Interviewer: The target is the carboxypeptidase regulatory-like domain-containing protein from Rugamonas rubra.

Target sequence: MSSWRRLCGSLLMMLPLAAAAEPPAIGAFVSGGIGLDGREEMLAQRGQYNLRLSFAMRGSGEYLGAVAVEIRDAAGRPVLSAPADGPWFYARLAPGSYQVIATADGREQRRPARVAARGASELVFYWSDK

Starting minibinder: NFWYLLNFAYDAAELLLRELRRQAEAGDARAAEELARGERLYARLRAQRKISREGLLRPIRQFLQFMRDSGNPALQALYRREQAEFDRYQ

A model of the two together, with the target as the first chain:
């Protein structure tokens, strides 16, 4: 009797709620993406963040430090400032327009970003040693 | 590409350790002993705060050699895949 009901019930249960965890607060971020474990942890969380940054370094002979990230709102006020812990940096921001400032080894890049009420914005920043 | 080599070193170590942990959890005592050695190598990689492209080659070779010389068929299969990948990027 019970085995029949469990089999039928299992087929109808699509997902436990990974989103049962509370969403991150506005201004929260995660960063990482080094190694299999680091990438898996970031991929599991990326859907909860609406601004997603990637950092690519071409021709670099030495990794000397983290990319420094600063995000400013439309009024120019910083809303997030943190070092990246790897090639990926995900943030949750209120909808609006932002300036994203990424600095690696004193080389600064600035990119505008628009965060909508739904979906995510994705930016890639490139550095090279030339 | 520096990011490529950094990720390759971490990936190789993590693939090695994941397989050894799987075997140790299944009761393989030799895998548990090899796991302790693999964890020490991984800890040395992780302890480096600065590492150059050239500095990544030594731990990469150490993890590949660990896989190759293990006498563990799953690790030898992993070695063949990871060595071929490494050769394509040198």
């Amino acid at each position: 009797m019970s085995s029949w009901r469990r089999l039928c019930g299992s087929l109808l249960m699509m997902l436990p709620l990974a989103a049962a965890a509370e969403p991150p607060a506005i201004g929260a971020f995660v960063s990482g993406g080094i190694g299999l474990d680091g990438r898996e942890e970031m991929l599991a969380q990326r859907g909860q963040y609406n601004l997603r940054l990637s950092f690519a370094m071409r021709g670099s002979g030495e990794y000397l430090g983290a990319v420094a990230v600063e995000i400013r709102d439309a009024a120019g006020r910083p809303v997030l400032s943190a070092p990246a812990d790897g090639p990926w940096f995900y943030a949750r921001l209120a909808p609006g327009s932002y300036q994203v400032i990424a600095t690696a080894d004193g080389r600064e890049q600035r990119r505008p970003a628009r965060v909508a009420a739904r979906g995510a914005s994705e930016l890639v920043f490139y550095w090279s040693d030339k | 590409n520096f990011w490529y080599l950094l990720n390759f070193a971490y990936d190789a170590a993590e693939l090695l350790l994941r397989e050894l942990r799987r075997q140790a959890e299944a009761g393989d005592a030799r895998a548990a002993e090899e796991l302790a050695r693999g964890e020490r190598l991984y800890a040395r990689l992780r302890a480096q705060r600065k590492i150059s492209r050239e500095g990544l080659l030594r731990p990469i070779r150490q993890f590949l050699q660990f896989m190759r010389d293990s006498g563990n068929p799953a690790l030898q299969a992993l070695y063949r895949r990871e060595q071929a990948e490494f050769d394509r990027y040198q």

All structures here are predicted, and every outcome rests on scoring their interfaces, not on measurement.

The first candidate puts arginine in place of the binder's Leu6, methionine in place of Asp11 and glutamate in place of Arg18. What happens?

Designer: Originally, Leu6 rests against target Ile34. Asp11 hydrogen-bonds to the target's Leu36 backbone and pairs with its Arg39, while Arg18 forms salt bridges with target Asp37 and Glu40. The candidate is far inferior by the score, with no reliable pose. Disrupted charge pairing and lost hydrophobic contact could both contribute.

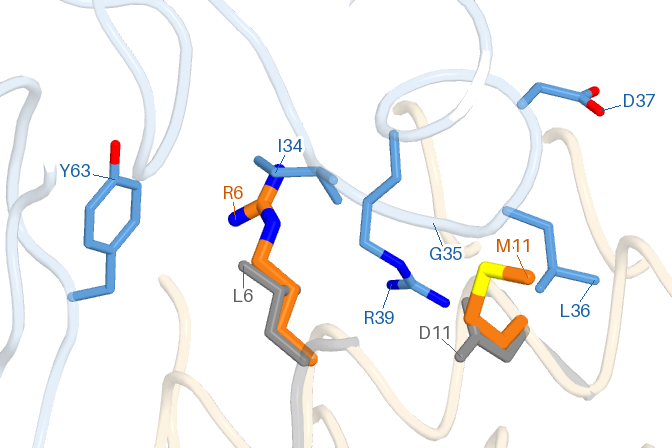
Methionine in place of Asp11 and arginine in place of Leu6, overlaid on the earlier pose near target Ile34, Leu36 and Arg39, with old side chains gray, new ones orange and target residues blue. Here and below, any dashes link polar atoms that lie close in one sampled model; the text goes by what most predictions agree on, which may be fewer bonds.

Interviewer: What about methionine in place of Asn7?

Designer: Asn7 hydrogen-bonds to the target's Gly35 backbone and Arg39. By the score, this is inferior to the start, and its placement is uncertain. Methionine probably lacks the polar group those bonds need.

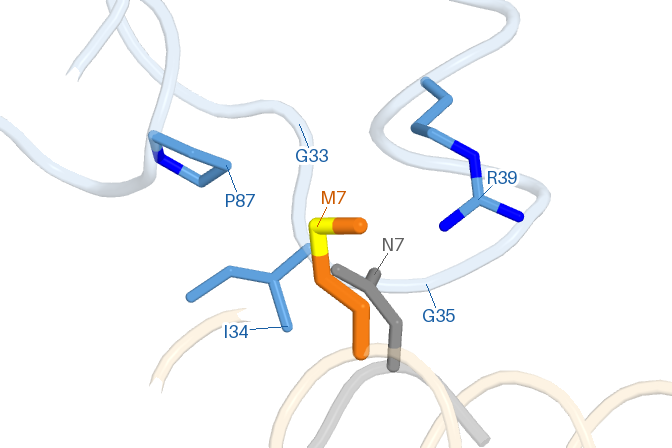
Methionine in place of Asn7, near target Gly35 and Arg39.

Interviewer: And tyrosine in place of both Phe2 and Ser52?

Designer: Phe2 lies against target Tyr63, while Ser52, in a binder loop, grazes target Gly61 and Glu62. The result is about level by the score, so the starting design stays. Tyr2 reaches target Leu64 as well as Tyr63, and Tyr52 leans on Glu62, but the added contact brings no evident benefit.

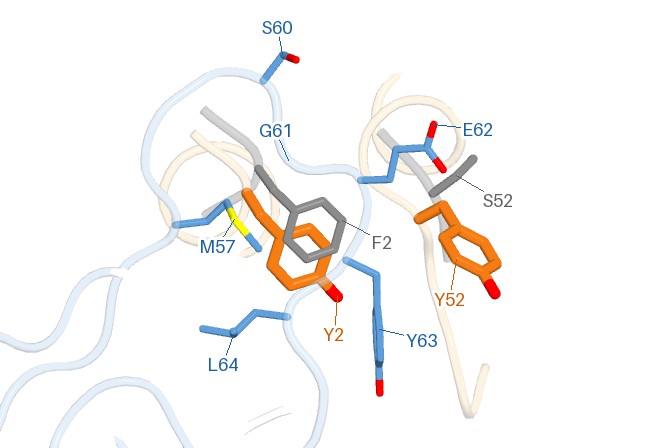
Tyrosine in place of Phe2 and Ser52, near target Glu62, Tyr63 and Leu64.

Interviewer: How about tryptophan in place of Phe2, asparagine in place of Leu6 and threonine in place of Ile51?

Designer: Phe2 and Leu6 cover target Tyr63 and Ile34 respectively, and the loop residue Ile51 brushes target Glu62 and Tyr63. This combination is far inferior by the score. No dependable complex emerges. Polar asparagine may suit Ile34 poorly, though its effect isn't isolated.

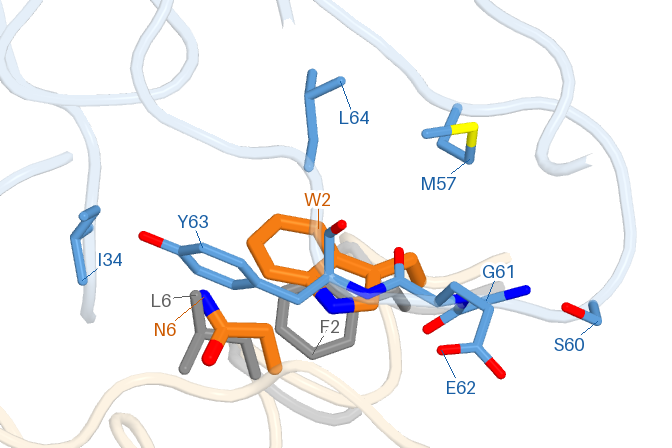
Tryptophan in place of Phe2 and asparagine in place of Leu6, near target Ile34 and Tyr63.

Interviewer: What comes of glutamate in place of Arg18, arginine in place of Lys50 and glutamine in place of Ile51?

Designer: Arg18 pairs with target Asp37 and Glu40, while the two loop residues skim the target from Glu62 to Leu64. The candidate is far inferior to the start by the score and cannot be placed reliably. Glutamate facing two acidic residues is a plausible cause, although the loop mutations may matter too.

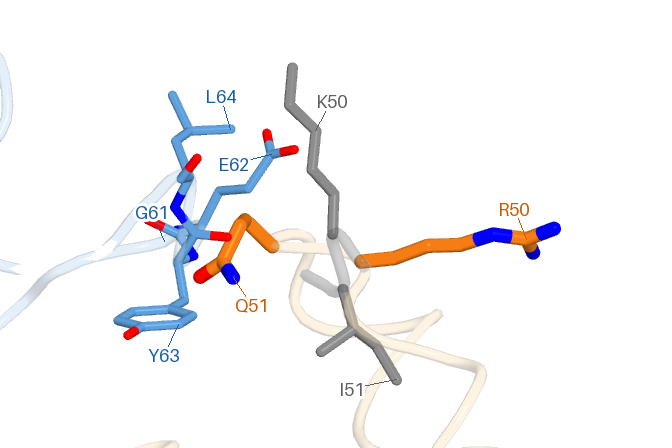
Arginine in place of Lys50 and glutamine in place of Ile51, overlaid on the earlier pose near target Glu62, Tyr63 and Leu64.

Interviewer: And isoleucine in place of Phe2, with glycine in place of Asn7?

Designer: Phe2 meets target Tyr63, and Asn7 bonds to target Gly35 and Arg39. By the score the pair is far inferior, leaving the pose unresolved. Glycine removes the bonding side chain and may loosen the helix, but isoleucine could share responsibility.

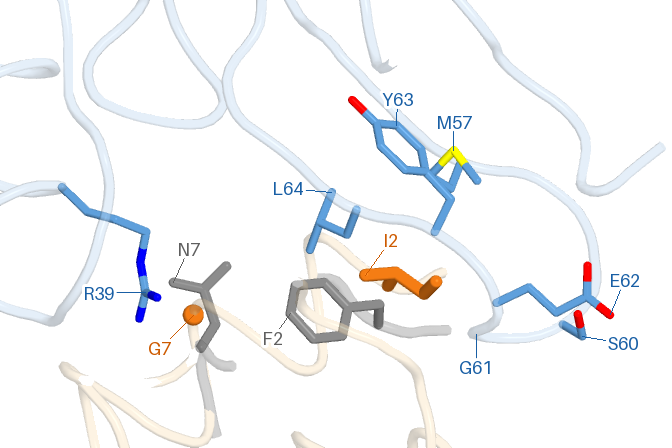
Isoleucine in place of Phe2 and glycine in place of Asn7, near target Arg39 and Tyr63.

Interviewer: What does tryptophan in place of Ile51 do?

Designer: Ile51 has only glancing contact with target Glu62 and Tyr63. Tryptophan is superior by the score, making this the best design so far. Trp51 merely brushes Tyr63, and binder Trp3 loses its packing against target Ile34 and Ala56, so the contacts don't explain the gain.

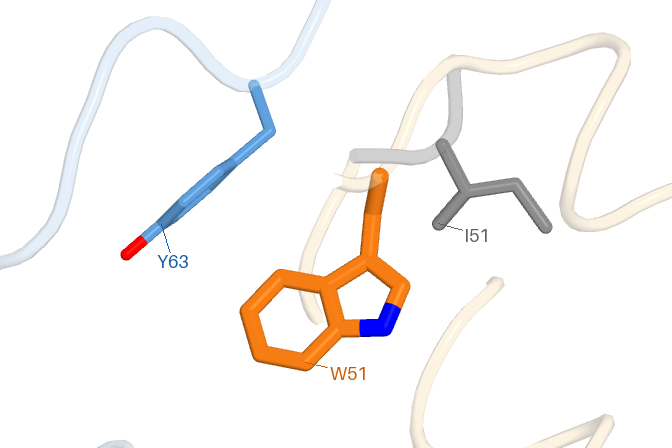
Tryptophan in place of Ile51, near target Tyr63.

Interviewer: On that design, what about arginine in place of Glu14?

Designer: Glu14 lies along target Gly35, Leu36 and Asp37, hydrogen-bonding to the backbone of the latter two despite Asp37's like charge. Arginine proves far inferior by the score, with no trustworthy pose. A carboxylate can accept hydrogen bonds from backbone NH groups, whereas arginine's side chain cannot. That probably matters more than relieving the repulsion.

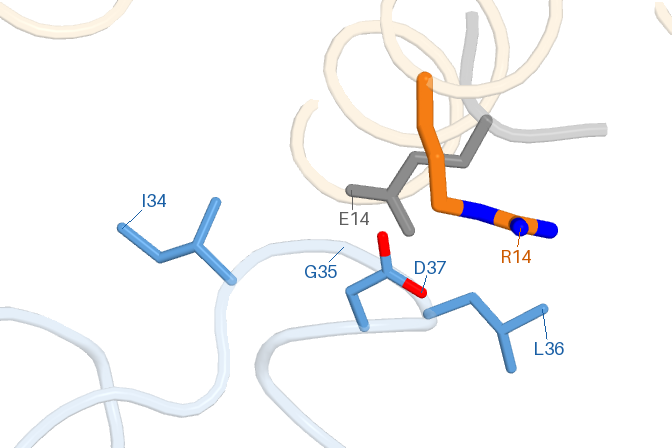
Arginine in place of Glu14, near target Gly35, Leu36 and Asp37.

Interviewer: Next come glutamine in place of Asn7, arginine in place of Leu15 and lysine in place of Arg49. How do they fare?

Designer: Asn7 bonds to target Gly35 and Arg39, Leu15 touches target Leu36, and Arg49 has no consistent target partner. This candidate is superior by the score, and all three mutations carry forward. Gln7 keeps the old bonds, adds one to the target's Gly33 backbone and rests against its Ile34. Arg15 still touches Leu36, Lys49 remains unengaged, and binder Arg53 gains a backbone hydrogen bond with target Glu62. Glutamine's longer reach may help, though it isn't tested alone.

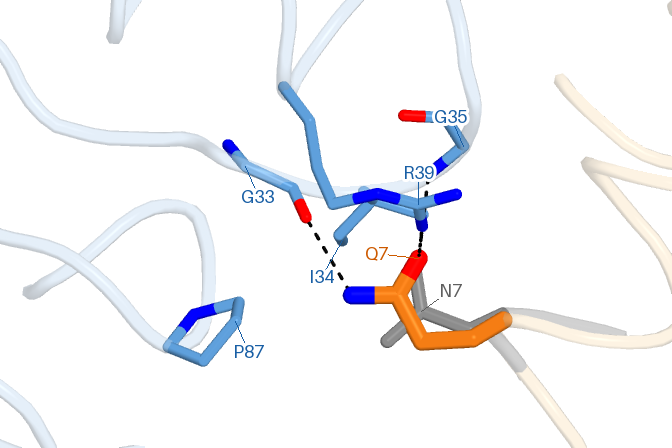
Glutamine in place of Asn7, near target Gly33, Ile34, Gly35 and Arg39.

Interviewer: What about leucine in place of Phe2 and phenylalanine in place of Trp3?

Designer: In the best design so far, Phe2 touches target Leu64. Trp3 bonds to the target's Phe55 backbone and lies against its Met57, Gly86 and Pro87. By the score the new pair is superior, so both are kept. Leu2 contacts target Tyr63 and Leu64, and Phe3 contacts Leu64 and Pro87, although the bonds to target Phe55 and Glu62 disappear. Smaller hydrophobic side chains may fit together better around Leu64.

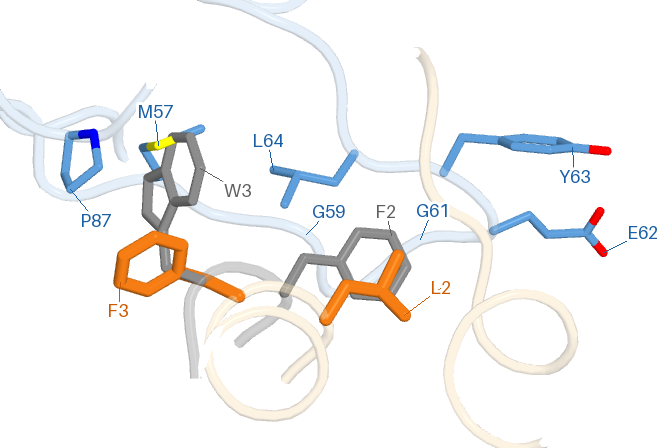
Leucine in place of Phe2 and phenylalanine in place of Trp3, near target Tyr63, Leu64 and Pro87.

Interviewer: How does arginine in place of Glu14 fare in this background?

Designer: Glu14 still bonds to the backbone of target Leu36 and Asp37. Again the mutation is far inferior by the score, and the binder has no settled position. This strengthens the inference that the site needs a hydrogen-bond acceptor.

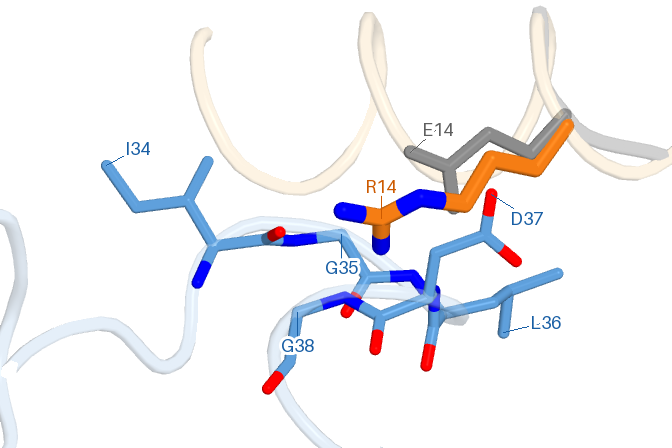
Arginine in place of Glu14, overlaid on the earlier pose near target Leu36 and Asp37.

Interviewer: And phenylalanine in place of Asp11, isoleucine in place of Glu14 and asparagine in place of Arg53?

Designer: Both acids bond to the target backbone around Leu36, Asp11 also pairs with target Arg39, and Arg53 grazes target Glu62. The result is far inferior by the score, without a reliable complex. The hydrophobic replacements probably leave the target's polar groups without partners.

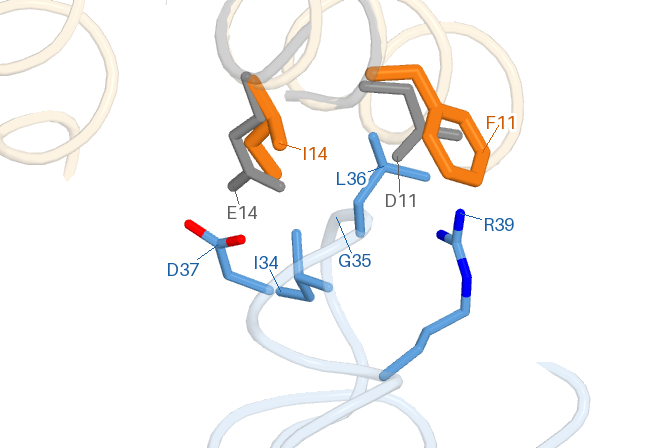
Isoleucine in place of Glu14 and phenylalanine in place of Asp11, overlaid on the earlier pose near target Leu36, Asp37 and Arg39.

Interviewer: What of alanine in place of Phe3, glutamine in place of Glu14 and glutamate in place of Arg18?

Designer: Phe3 covers target Leu64 and Pro87, Glu14 bonds to the target backbone, and Arg18 bridges to target Asp37 and Glu40. By the score, this is far inferior to the best design so far. Its pose is uncertain, and reduced packing, weaker hydrogen bonds and charge repulsion are all possible causes.

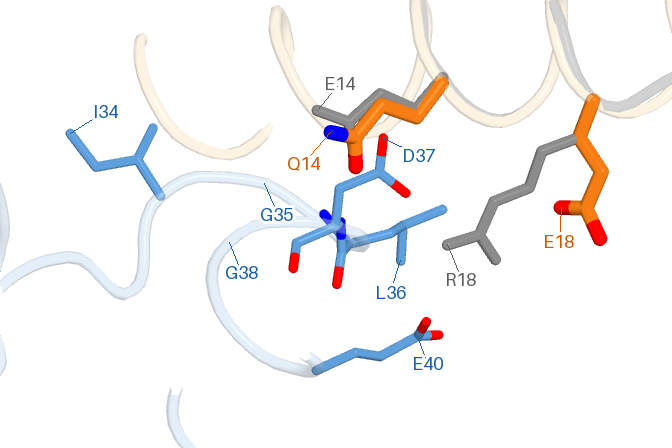
Glutamine in place of Glu14 and glutamate in place of Arg18, overlaid on the earlier pose near target Leu36, Asp37 and Glu40.

Interviewer: How about methionine in place of Leu2, asparagine in place of Asp11 and arginine in place of Lys50?

Designer: Leu2 touches target Tyr63 and Leu64, Asp11 engages target Leu36 and Arg39, and Lys50 now leans on Tyr63. The candidate comes out far inferior by the score. Met2 keeps Leu64 but trades Tyr63 for target Gly61, while Arg50 stays on Tyr63. Asn11 retains the backbone bond to Leu36 but loses the salt bridge to Arg39. That suggests the charge matters, though the other mutations may contribute.

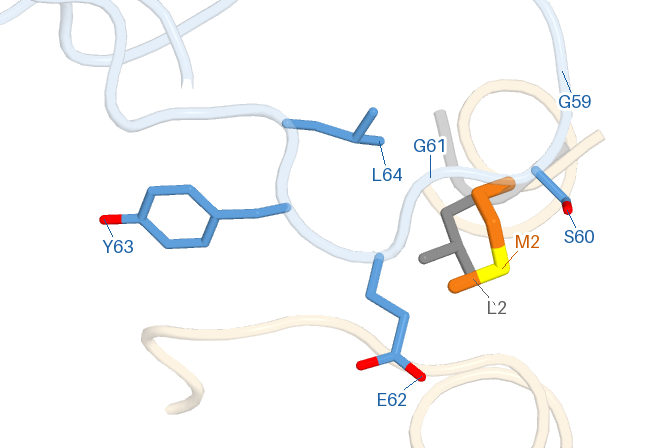
Methionine in place of Leu2, near target Gly61, Tyr63 and Leu64.

Interviewer: And glutamine in place of Asn1, lysine in place of Leu6 and methionine in place of Arg18?

Designer: Asn1 skims target Gly59, Leu6 meets target Ile34, and Arg18 pairs with target Asp37 and Glu40. Together the mutations are far inferior by the score and yield no dependable pose. Likely liabilities are a charge beside hydrophobic Ile34 and a neutral side chain facing the acids.

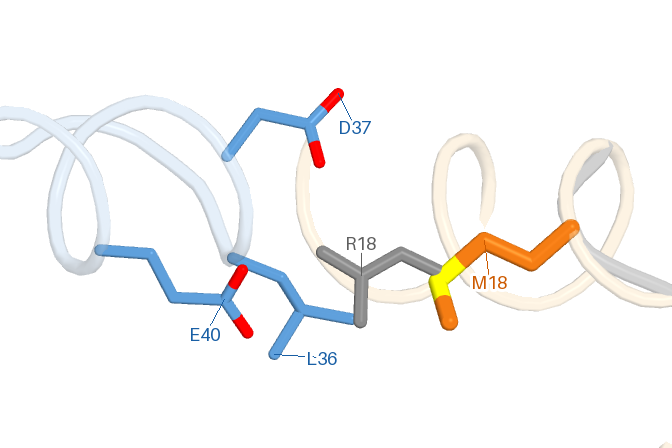
Methionine in place of Arg18, overlaid on the earlier pose near target Leu36, Asp37 and Glu40.

Interviewer: What does leucine in place of Asn1 do alone?

Designer: Asn1 makes only faint contact with target Gly59. By the score, leucine is far inferior. It brushes target Met57, Gly59 and Ser60, while target Leu64 loses its packing with binder Leu2 and Phe3 and its backbone bond with binder Trp51. The mutation may shift how this whole part of the binder sits.

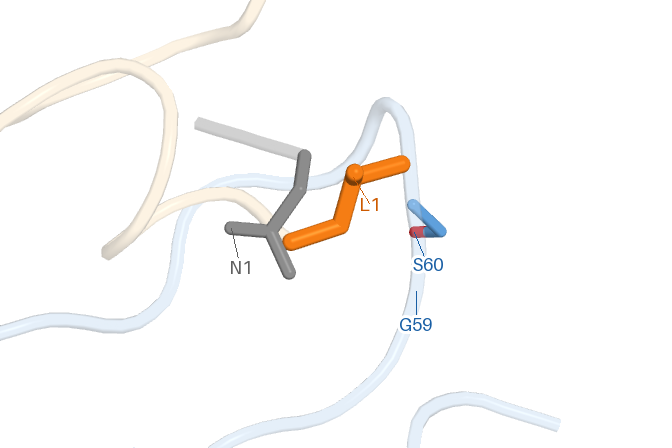
Leucine in place of Asn1, near target Gly59 and Ser60.

Interviewer: What about glutamine in place of Tyr10?

Designer: Tyr10 lies over target Ile34 and Gly35. Glutamine is far inferior by the score, with no convincing placement. Glycine leaves the backbone exposed, and a flat ring probably covers it better than a flexible polar chain.

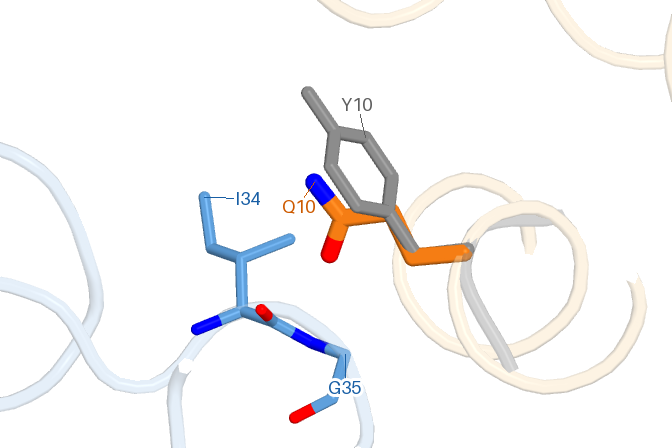
Glutamine in place of Tyr10, overlaid on the earlier pose near target Ile34 and Gly35.

Interviewer: And methionine in place of Leu6, with histidine in place of Trp51?

Designer: Leu6 touches target Ile34. Trp51 now rests against target Ile34 and Leu64 and shares a backbone hydrogen bond with Leu64. This candidate is inferior by the score. Met6 still meets Ile34, but His51 only grazes target Tyr63. Binder Leu2 and Phe3 lose Leu64, and binder Tyr10 loses target Gly35. The smaller ring may support the interface less well, though methionine's effect can't be separated.

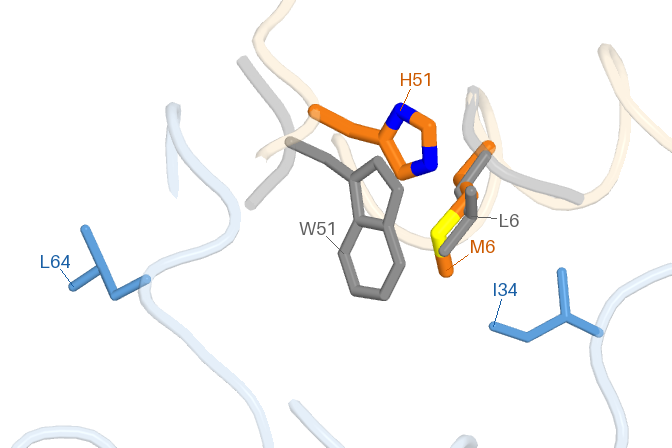
Histidine in place of Trp51 and methionine in place of Leu6, near target Ile34 and Leu64.

Interviewer: Which design is best overall?

Designer: The one carrying Leu2, Phe3, Gln7, Arg15, Lys49 and Trp51. It is far superior to the start by the score, and its interface is predicted with confidence.

Final sequence: NLFYLLQFAYDAAERLLRELRRQAEAGDARAAEELARGERLYARLRAQKKWSREGLLRPIRQFLQFMRDSGNPALQALYRREQAEFDRYQ

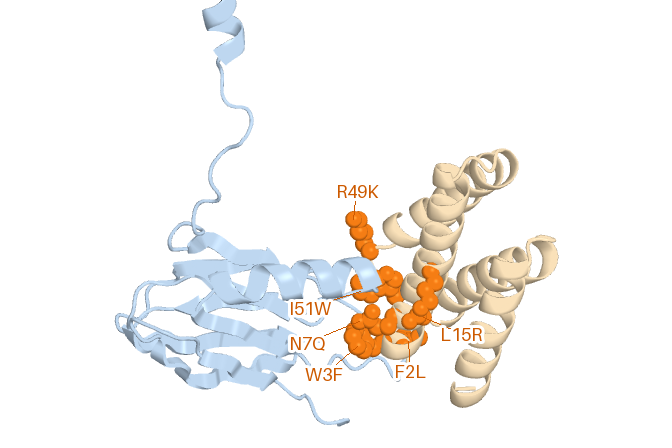
The whole final complex, with the target pale blue, the binder pale orange and side chains that differ from the start as orange spheres.

Interviewer: What does this target want from a binder?

Designer: The predictions favor a first helix that matches the target from Gly33 to Glu40. That means an amide at binder position 7 for the glycine backbones and Arg39, an acid at 11 for the Leu36 backbone and Arg39, glutamate at 14 for the Leu36 and Asp37 backbone, and arginine at 18 for Asp37 and Glu40.

They also favor hydrophobic cover: binder Leu6 and aromatic Tyr10 over target Ile34, binder Leu2 and Phe3 around target Tyr63, Leu64 and Pro87, and the loop's Trp51 against Ile34 and Leu64. The evidence for positions 2, 3, 6, 11 and 18 comes only from combined mutations, so it is less certain.

For predicted binding, avoid removing or reversing the charges at 11, 14 and 18, putting flexible polar side chains at 6 or 10, dropping the amide at 7, or placing leucine at 1, where even a peripheral mutation appears to disturb the packing around target Leu64.